# Nanobody variants against a MarR family regulator

The target is a bacterial DNA-binding MarR family transcriptional regulator.

Target sequence: MANKLQHEIKQGRPFSSLEQEAALNIQRTADDLQRTFAKLIKPFGITPTQYNVLRILRGAAQTGLRCAEISERQISREPDITRLIDRLQRLKLVRRKRDPQDRRVVHNYITEEGLEKLAALDPLIGPAIKDQLGHMGDERLSLLIDLLEEARANPSDS

Starting nanobody, numbered sequentially along the chain: EVQLLESGGGEVQPGGSLRLSCAASGSIISETYTSWYRQAPGKQREWVSTILPGGSRYYAESVKGRFTISRDNAKNTLYLQMSSLRAEDTAVYYCARPKDPDIPAIWSDLYWGQGTLVTVKP

All structures and binding changes here are computed rather than measured, reflecting how a model judges each variant's interface.

## CDR1 and CDR3 against the target's helices

The first mutant has glutamate in place of the binder's Tyr33 and proline in place of Ser108. Predicted affinity is lower. Tyr33 normally lies against target Arg58 and hydrogen-bonds to it and Asp122, while Ser108 only grazes the target. The mutant cannot be placed reliably, so either the missing ring or a constrained CDR3 could be responsible.

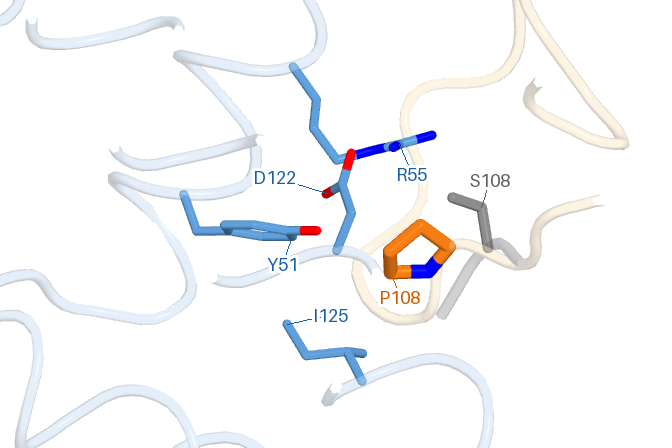
Proline in place of Ser108 near target Tyr51, Arg55, Asp122 and Ile125, with the old side chain gray, the new one orange and the target blue. Dashes in these pictures mark polar contacts in a single prediction; the text goes by what most predictions agree on, which may be fewer bonds.

Glutamate in place of Asp102, with phenylalanine in place of Asp109, leaves computed binding about level. The ring keeps the contact with target Gly126 and adds Ile129, but Glu102 finds no lasting partner, and binder Pro104 and Ile106 lose some contacts. Gains and losses may cancel.

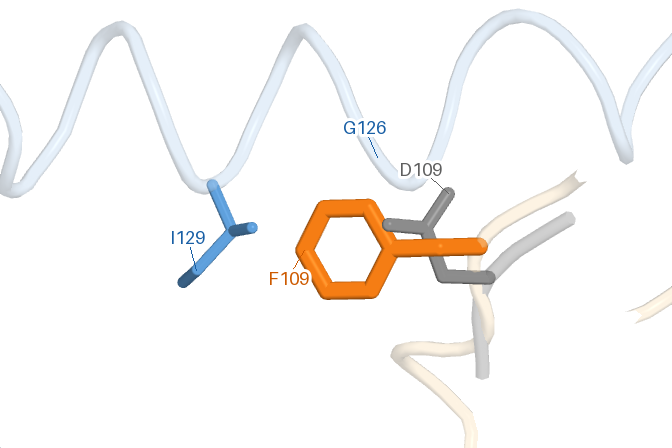
Phenylalanine in place of Asp109, beside target Gly126 and Ile129.

Next come asparagine in place of Asp102, threonine in place of Ile106 and methionine in place of Ser108. The set is predicted to be harmless, without being helpful. Met108 settles against target Arg55 and Asp122 and forms a backbone hydrogen bond with Gly126. However, Thr106 gives up target Asn52, and Asn102 makes no stable contact.

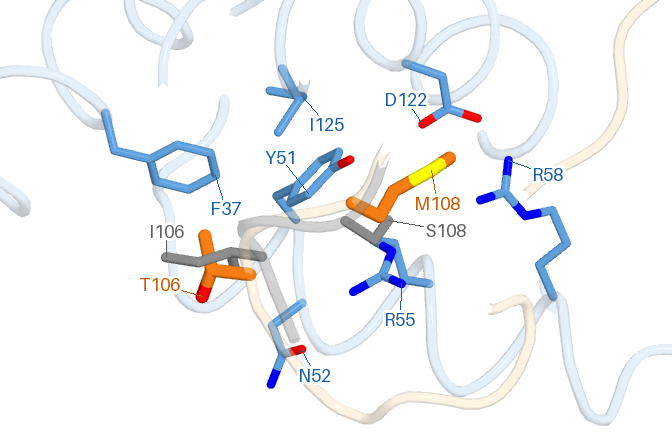
Threonine in place of Ile106 and methionine in place of Ser108, among target Phe37, Tyr51, Arg55 and Asp122.

With alanine in place of Tyr33, threonine in place of Ser108 and arginine in place of Leu110, computed binding goes down sharply. The edits remove the ring beside target Arg58 and the leucine against target Asp122. No dependable structure emerges to show which loss matters.

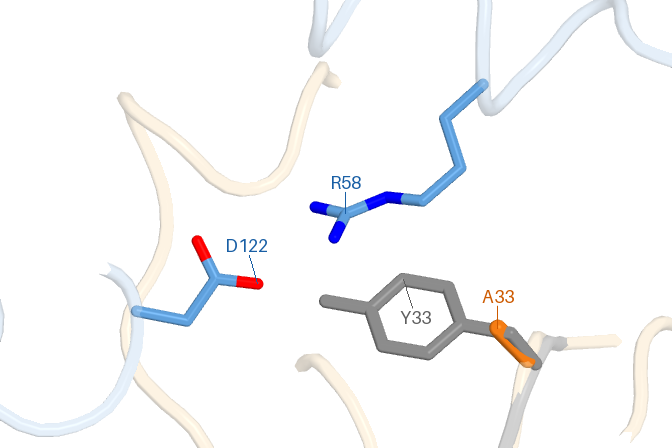
Alanine in place of Tyr33, laid onto the earlier design's pose near target Arg58 and Asp122.

Glycine in place of Ala105 and leucine in place of Trp107 leave predicted affinity essentially unchanged. Leucine keeps target Phe37 and Ile129 while losing Leu33 and Ala128, suggesting that this hydrophobic patch does not need a whole indole. The backbone hydrogen bond from binder position 105 moves from target Arg55 to Asn52. The start remains the best design so far.

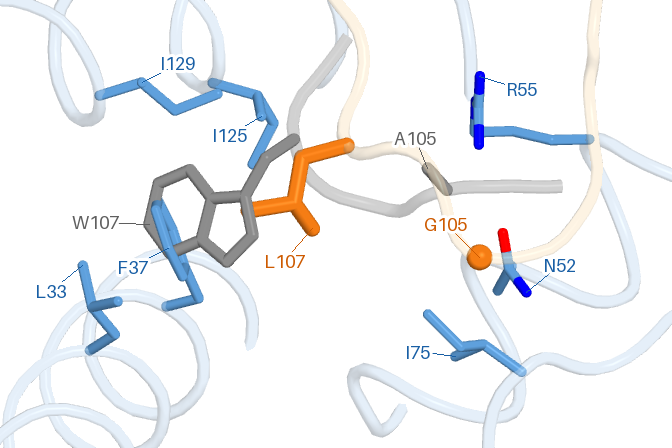
Leucine in place of Trp107 and glycine in place of Ala105, with target Phe37, Asn52, Arg55 and Ile129.

## Around target Arg55 and the neighbouring loop

Aspartate in place of Gly54, together with tyrosine in place of Pro104, is predicted to be helpful. Asp54 rests on target Ala61 and hydrogen-bonds to the backbone of Gln62, which glycine hardly reached. Binder Leu52 also gains target Ala61, and binder Trp47 and Thr50 gain target Leu115.

Tyr104 keeps proline's target partners, Asn52, Ile56 and Arg73, while binder Ile103 loses its backbone bond to target Arg55. A better-seated CDR2 may explain the gain, though neither edit is tested alone. Both carry forward.

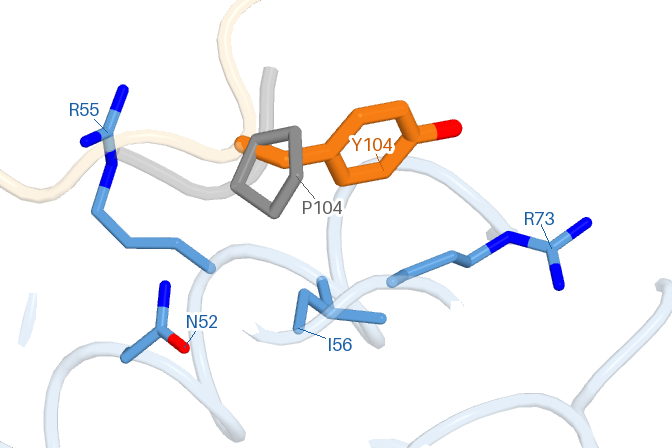
Tyrosine in place of Pro104, near target Asn52, Arg55, Ile56 and Arg73.

The next mutant adds glutamate in place of Ile103, methionine in place of Ala105 and leucine in place of Trp107. Computed binding goes up, making this the best design so far. Where isoleucine made little contact, Glu103 forms salt bridges with target Arg55 and Arg58. Met105 keeps alanine's backbone bond, and Leu107 covers target Phe37, Ile125 and Ile129. Target Lys130 pairs with binder Asp109, although the binder's like-charged Lys99 also comes close. The new charge pairs plausibly outweigh some lost CDR3 contacts.

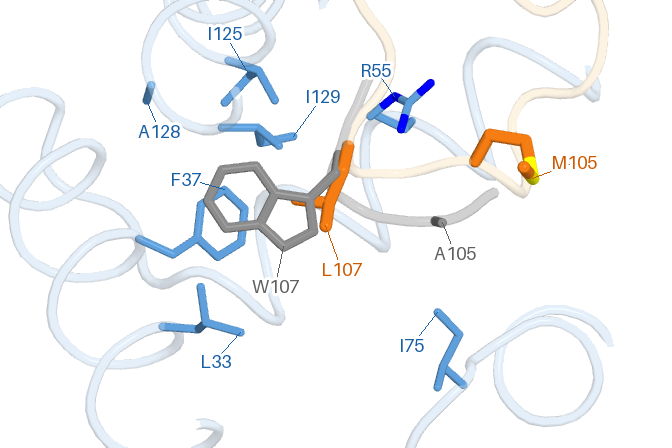
Leucine in place of Trp107 and methionine in place of Ala105, with target Phe37, Arg55, Ile125 and Ile129.

With proline in place of Glu103 and alanine in place of Met105, predicted affinity is higher again, and both edits stay. The salt bridges at 103 vanish, so they are evidently dispensable, and Pro103 simply sits on target Gly59. Binder Tyr104 takes over the backbone bond to target Arg55 from position 105 and regains target Ile56. Proline may hold the loop in a shape that suits this helix.

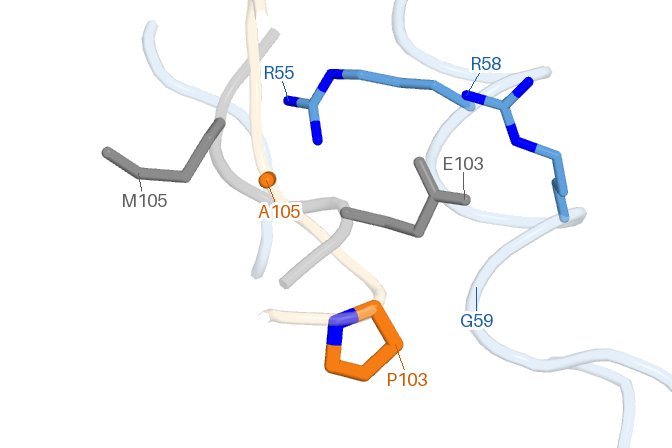
Proline in place of Glu103 and alanine in place of Met105, beside target Arg55, Arg58 and Gly59.

## The hydrophobic patch and the Arg58 region

Valine in place of Tyr33, with histidine in place of Leu107, is predicted to be very harmful. Val33 still touches target Arg58 but has neither tyrosine's ring nor its hydrogen bonds. His107 meets the same residues as leucine, though a polar ring probably suits these nonpolar neighbours poorly. Either edit could dominate.

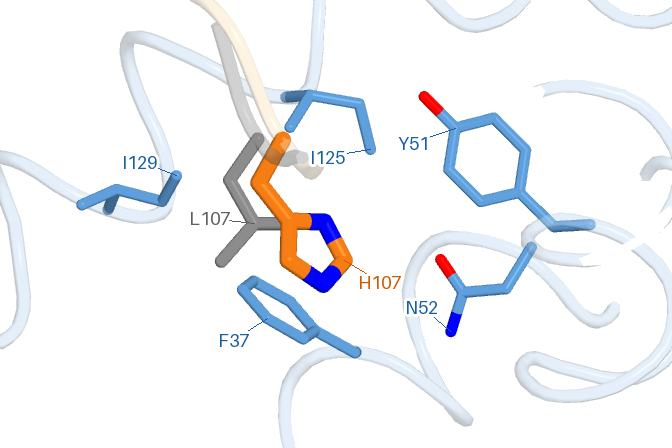
Histidine in place of Leu107, among target Phe37, Tyr51, Ile125 and Ile129.

In CDR2, tryptophan in place of Leu52, tyrosine in place of Asp54 and threonine in place of Gly55 give much lower predicted affinity. Previously, Leu52 fitted against target Arg58 and Ala61, and Asp54 held target Gln62. Larger side chains may crowd this spot, but the modelled complex is too uncertain to confirm it.

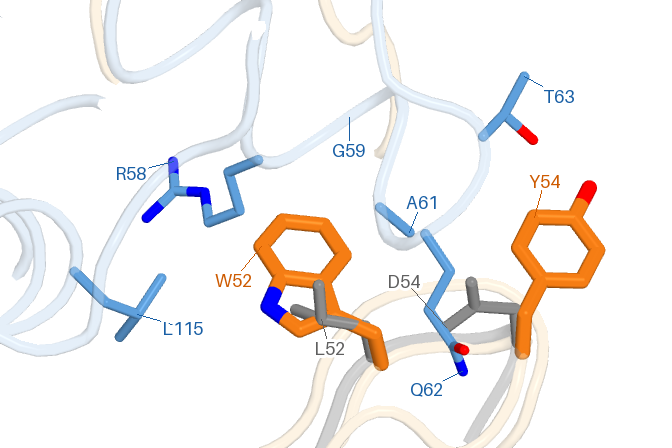
Tryptophan in place of Leu52 and tyrosine in place of Asp54, overlaid on the earlier design's pose by target Arg58, Ala61 and Gln62.

Another mutant combines phenylalanine in place of Tyr33, alanine in place of Ser56 and serine in place of Tyr104. Computed binding goes down. Phe33 and Ala56 stay against target Arg58 and Gln62, respectively, without their hydrogen bonds. Tyr104 had spread across target Ile56, Gly59, Ala60 and Arg73, whereas serine only brushes the surface and loses the backbone bond to target Arg55. That lost coverage probably contributes.

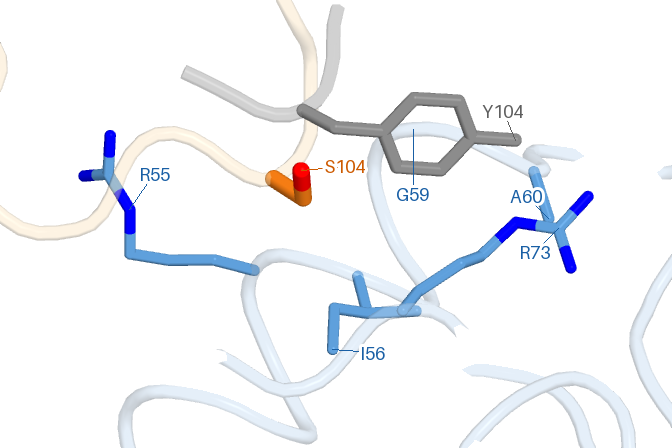
Serine in place of Tyr104, facing target Arg55, Ile56, Gly59, Ala60 and Arg73.

Leucine in place of Tyr59, with serine in place of Leu107, is predicted to be harmful. Leu59 preserves the backbone hydrogen bond to target Glu112, but Ser107 lets go of target Phe37, Ile125 and Ile129. Uncovering that patch seems the likelier cause, despite new contacts from binder Ala105 and Ser108.

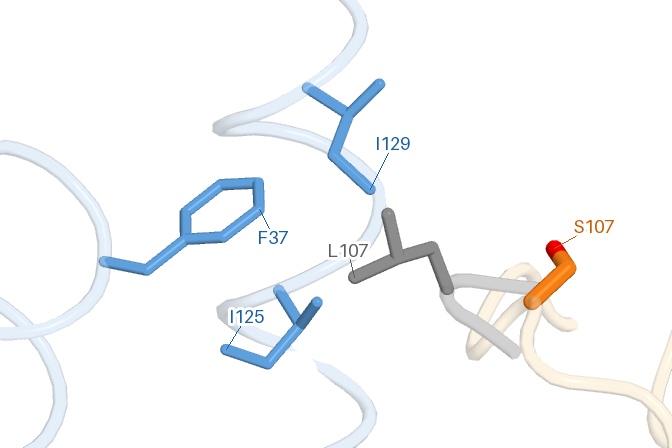
Serine in place of Leu107, with target Phe37, Ile125 and Ile129.

With phenylalanine in place of Arg57 and isoleucine in place of Leu107, predicted affinity is lower. Phe57 loses a faint contact with target Glu112, and neighbouring binder Ser56 loses its hydrogen bond to target Gln62. Ile107 keeps target Ile125 and Ile129 but misses Phe37 here. Both side-chain shape and a disturbed CDR2 could matter.

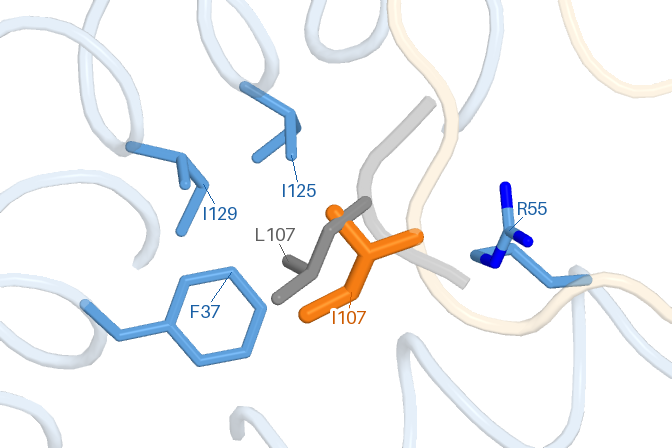
Isoleucine in place of Leu107, near target Phe37, Arg55, Ile125 and Ile129.

Phenylalanine in place of both Tyr33 and Tyr104 is predicted to be harmless, but brings no gain and is not kept. Phe104 retains all of tyrosine's contacts. Phe33 stays on target Arg58 without the hydrogen bonds to it and Asp122. The rings therefore seem more important than the hydroxyls, which points to positions 56 or 104 as the trouble in the earlier Phe33 mutant.

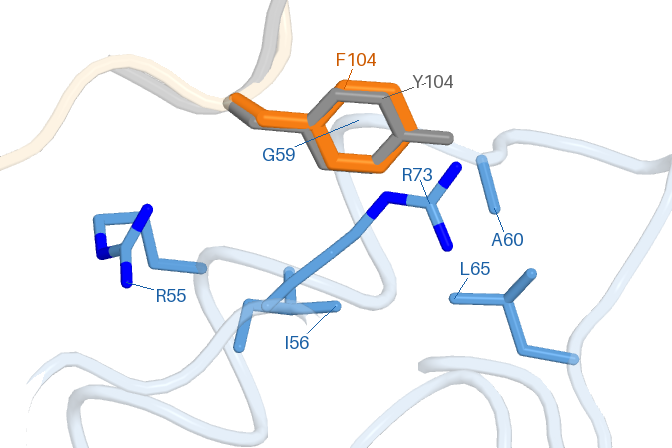
Phenylalanine in place of Tyr104, among target Arg55, Ile56, Gly59, Ala60 and Arg73.

## CDR2 beside target Glu112

With asparagine in place of Tyr58, lysine in place of Tyr59 and isoleucine in place of Leu107, computed binding goes down steeply. Asn58 keeps target Glu112 and Leu115 but loses Ile110 and Thr111, while Lys59 drops the backbone bond to target Glu112. Binder Trp47 and Thr50 also leave target Leu115. Since Ile107 keeps all of leucine's partners this time, the contacts mainly implicate CDR2.

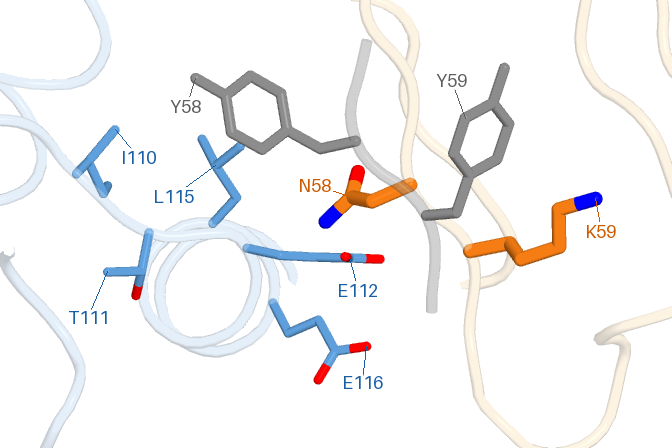
Asparagine in place of Tyr58 and lysine in place of Tyr59, by target Ile110, Thr111, Glu112 and Leu115.

## The whole interface

The best design overall differs from the start by Asp54, Pro103, Tyr104 and Leu107, and its predicted affinity is much higher, with a confidently modelled interface.

Final sequence: EVQLLESGGGEVQPGGSLRLSCAASGSIISETYTSWYRQAPGKQREWVSTILPDGSRYYAESVKGRFTISRDNAKNTLYLQMSSLRAEDTAVYYCARPKDPDPYAILSDLYWGQGTLVTVKP

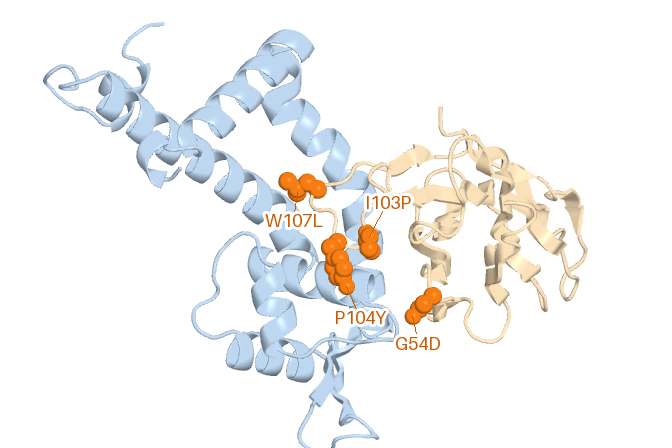
The final complex, with the target pale blue, the binder pale orange and side chains that differ from the start as orange spheres.

The predictions favor aromatic rings at binder position 33, against target Arg58, and at 104, across target Ile56, Gly59, Ala60 and Arg73. Tyrosine or phenylalanine serves at both. Binder position 107 suits leucine or tryptophan on the hydrophobic patch around target Phe37 and Ile129, and proline at 103 works well with alanine at 105. In CDR2, the favored arrangement is Leu52, Asp54 and Ser56 along the target's Ala61–Gln62 loop, with binder Tyr58 against target Ile110, Thr111, Glu112 and Leu115.

Because the edits come in groups, these preferences are inferences. The predictions argue against non-aromatic residues at binder position 33, small polar ones at 58 or 104, histidine, serine or isoleucine at 107, and added bulk across 52, 54 and 55.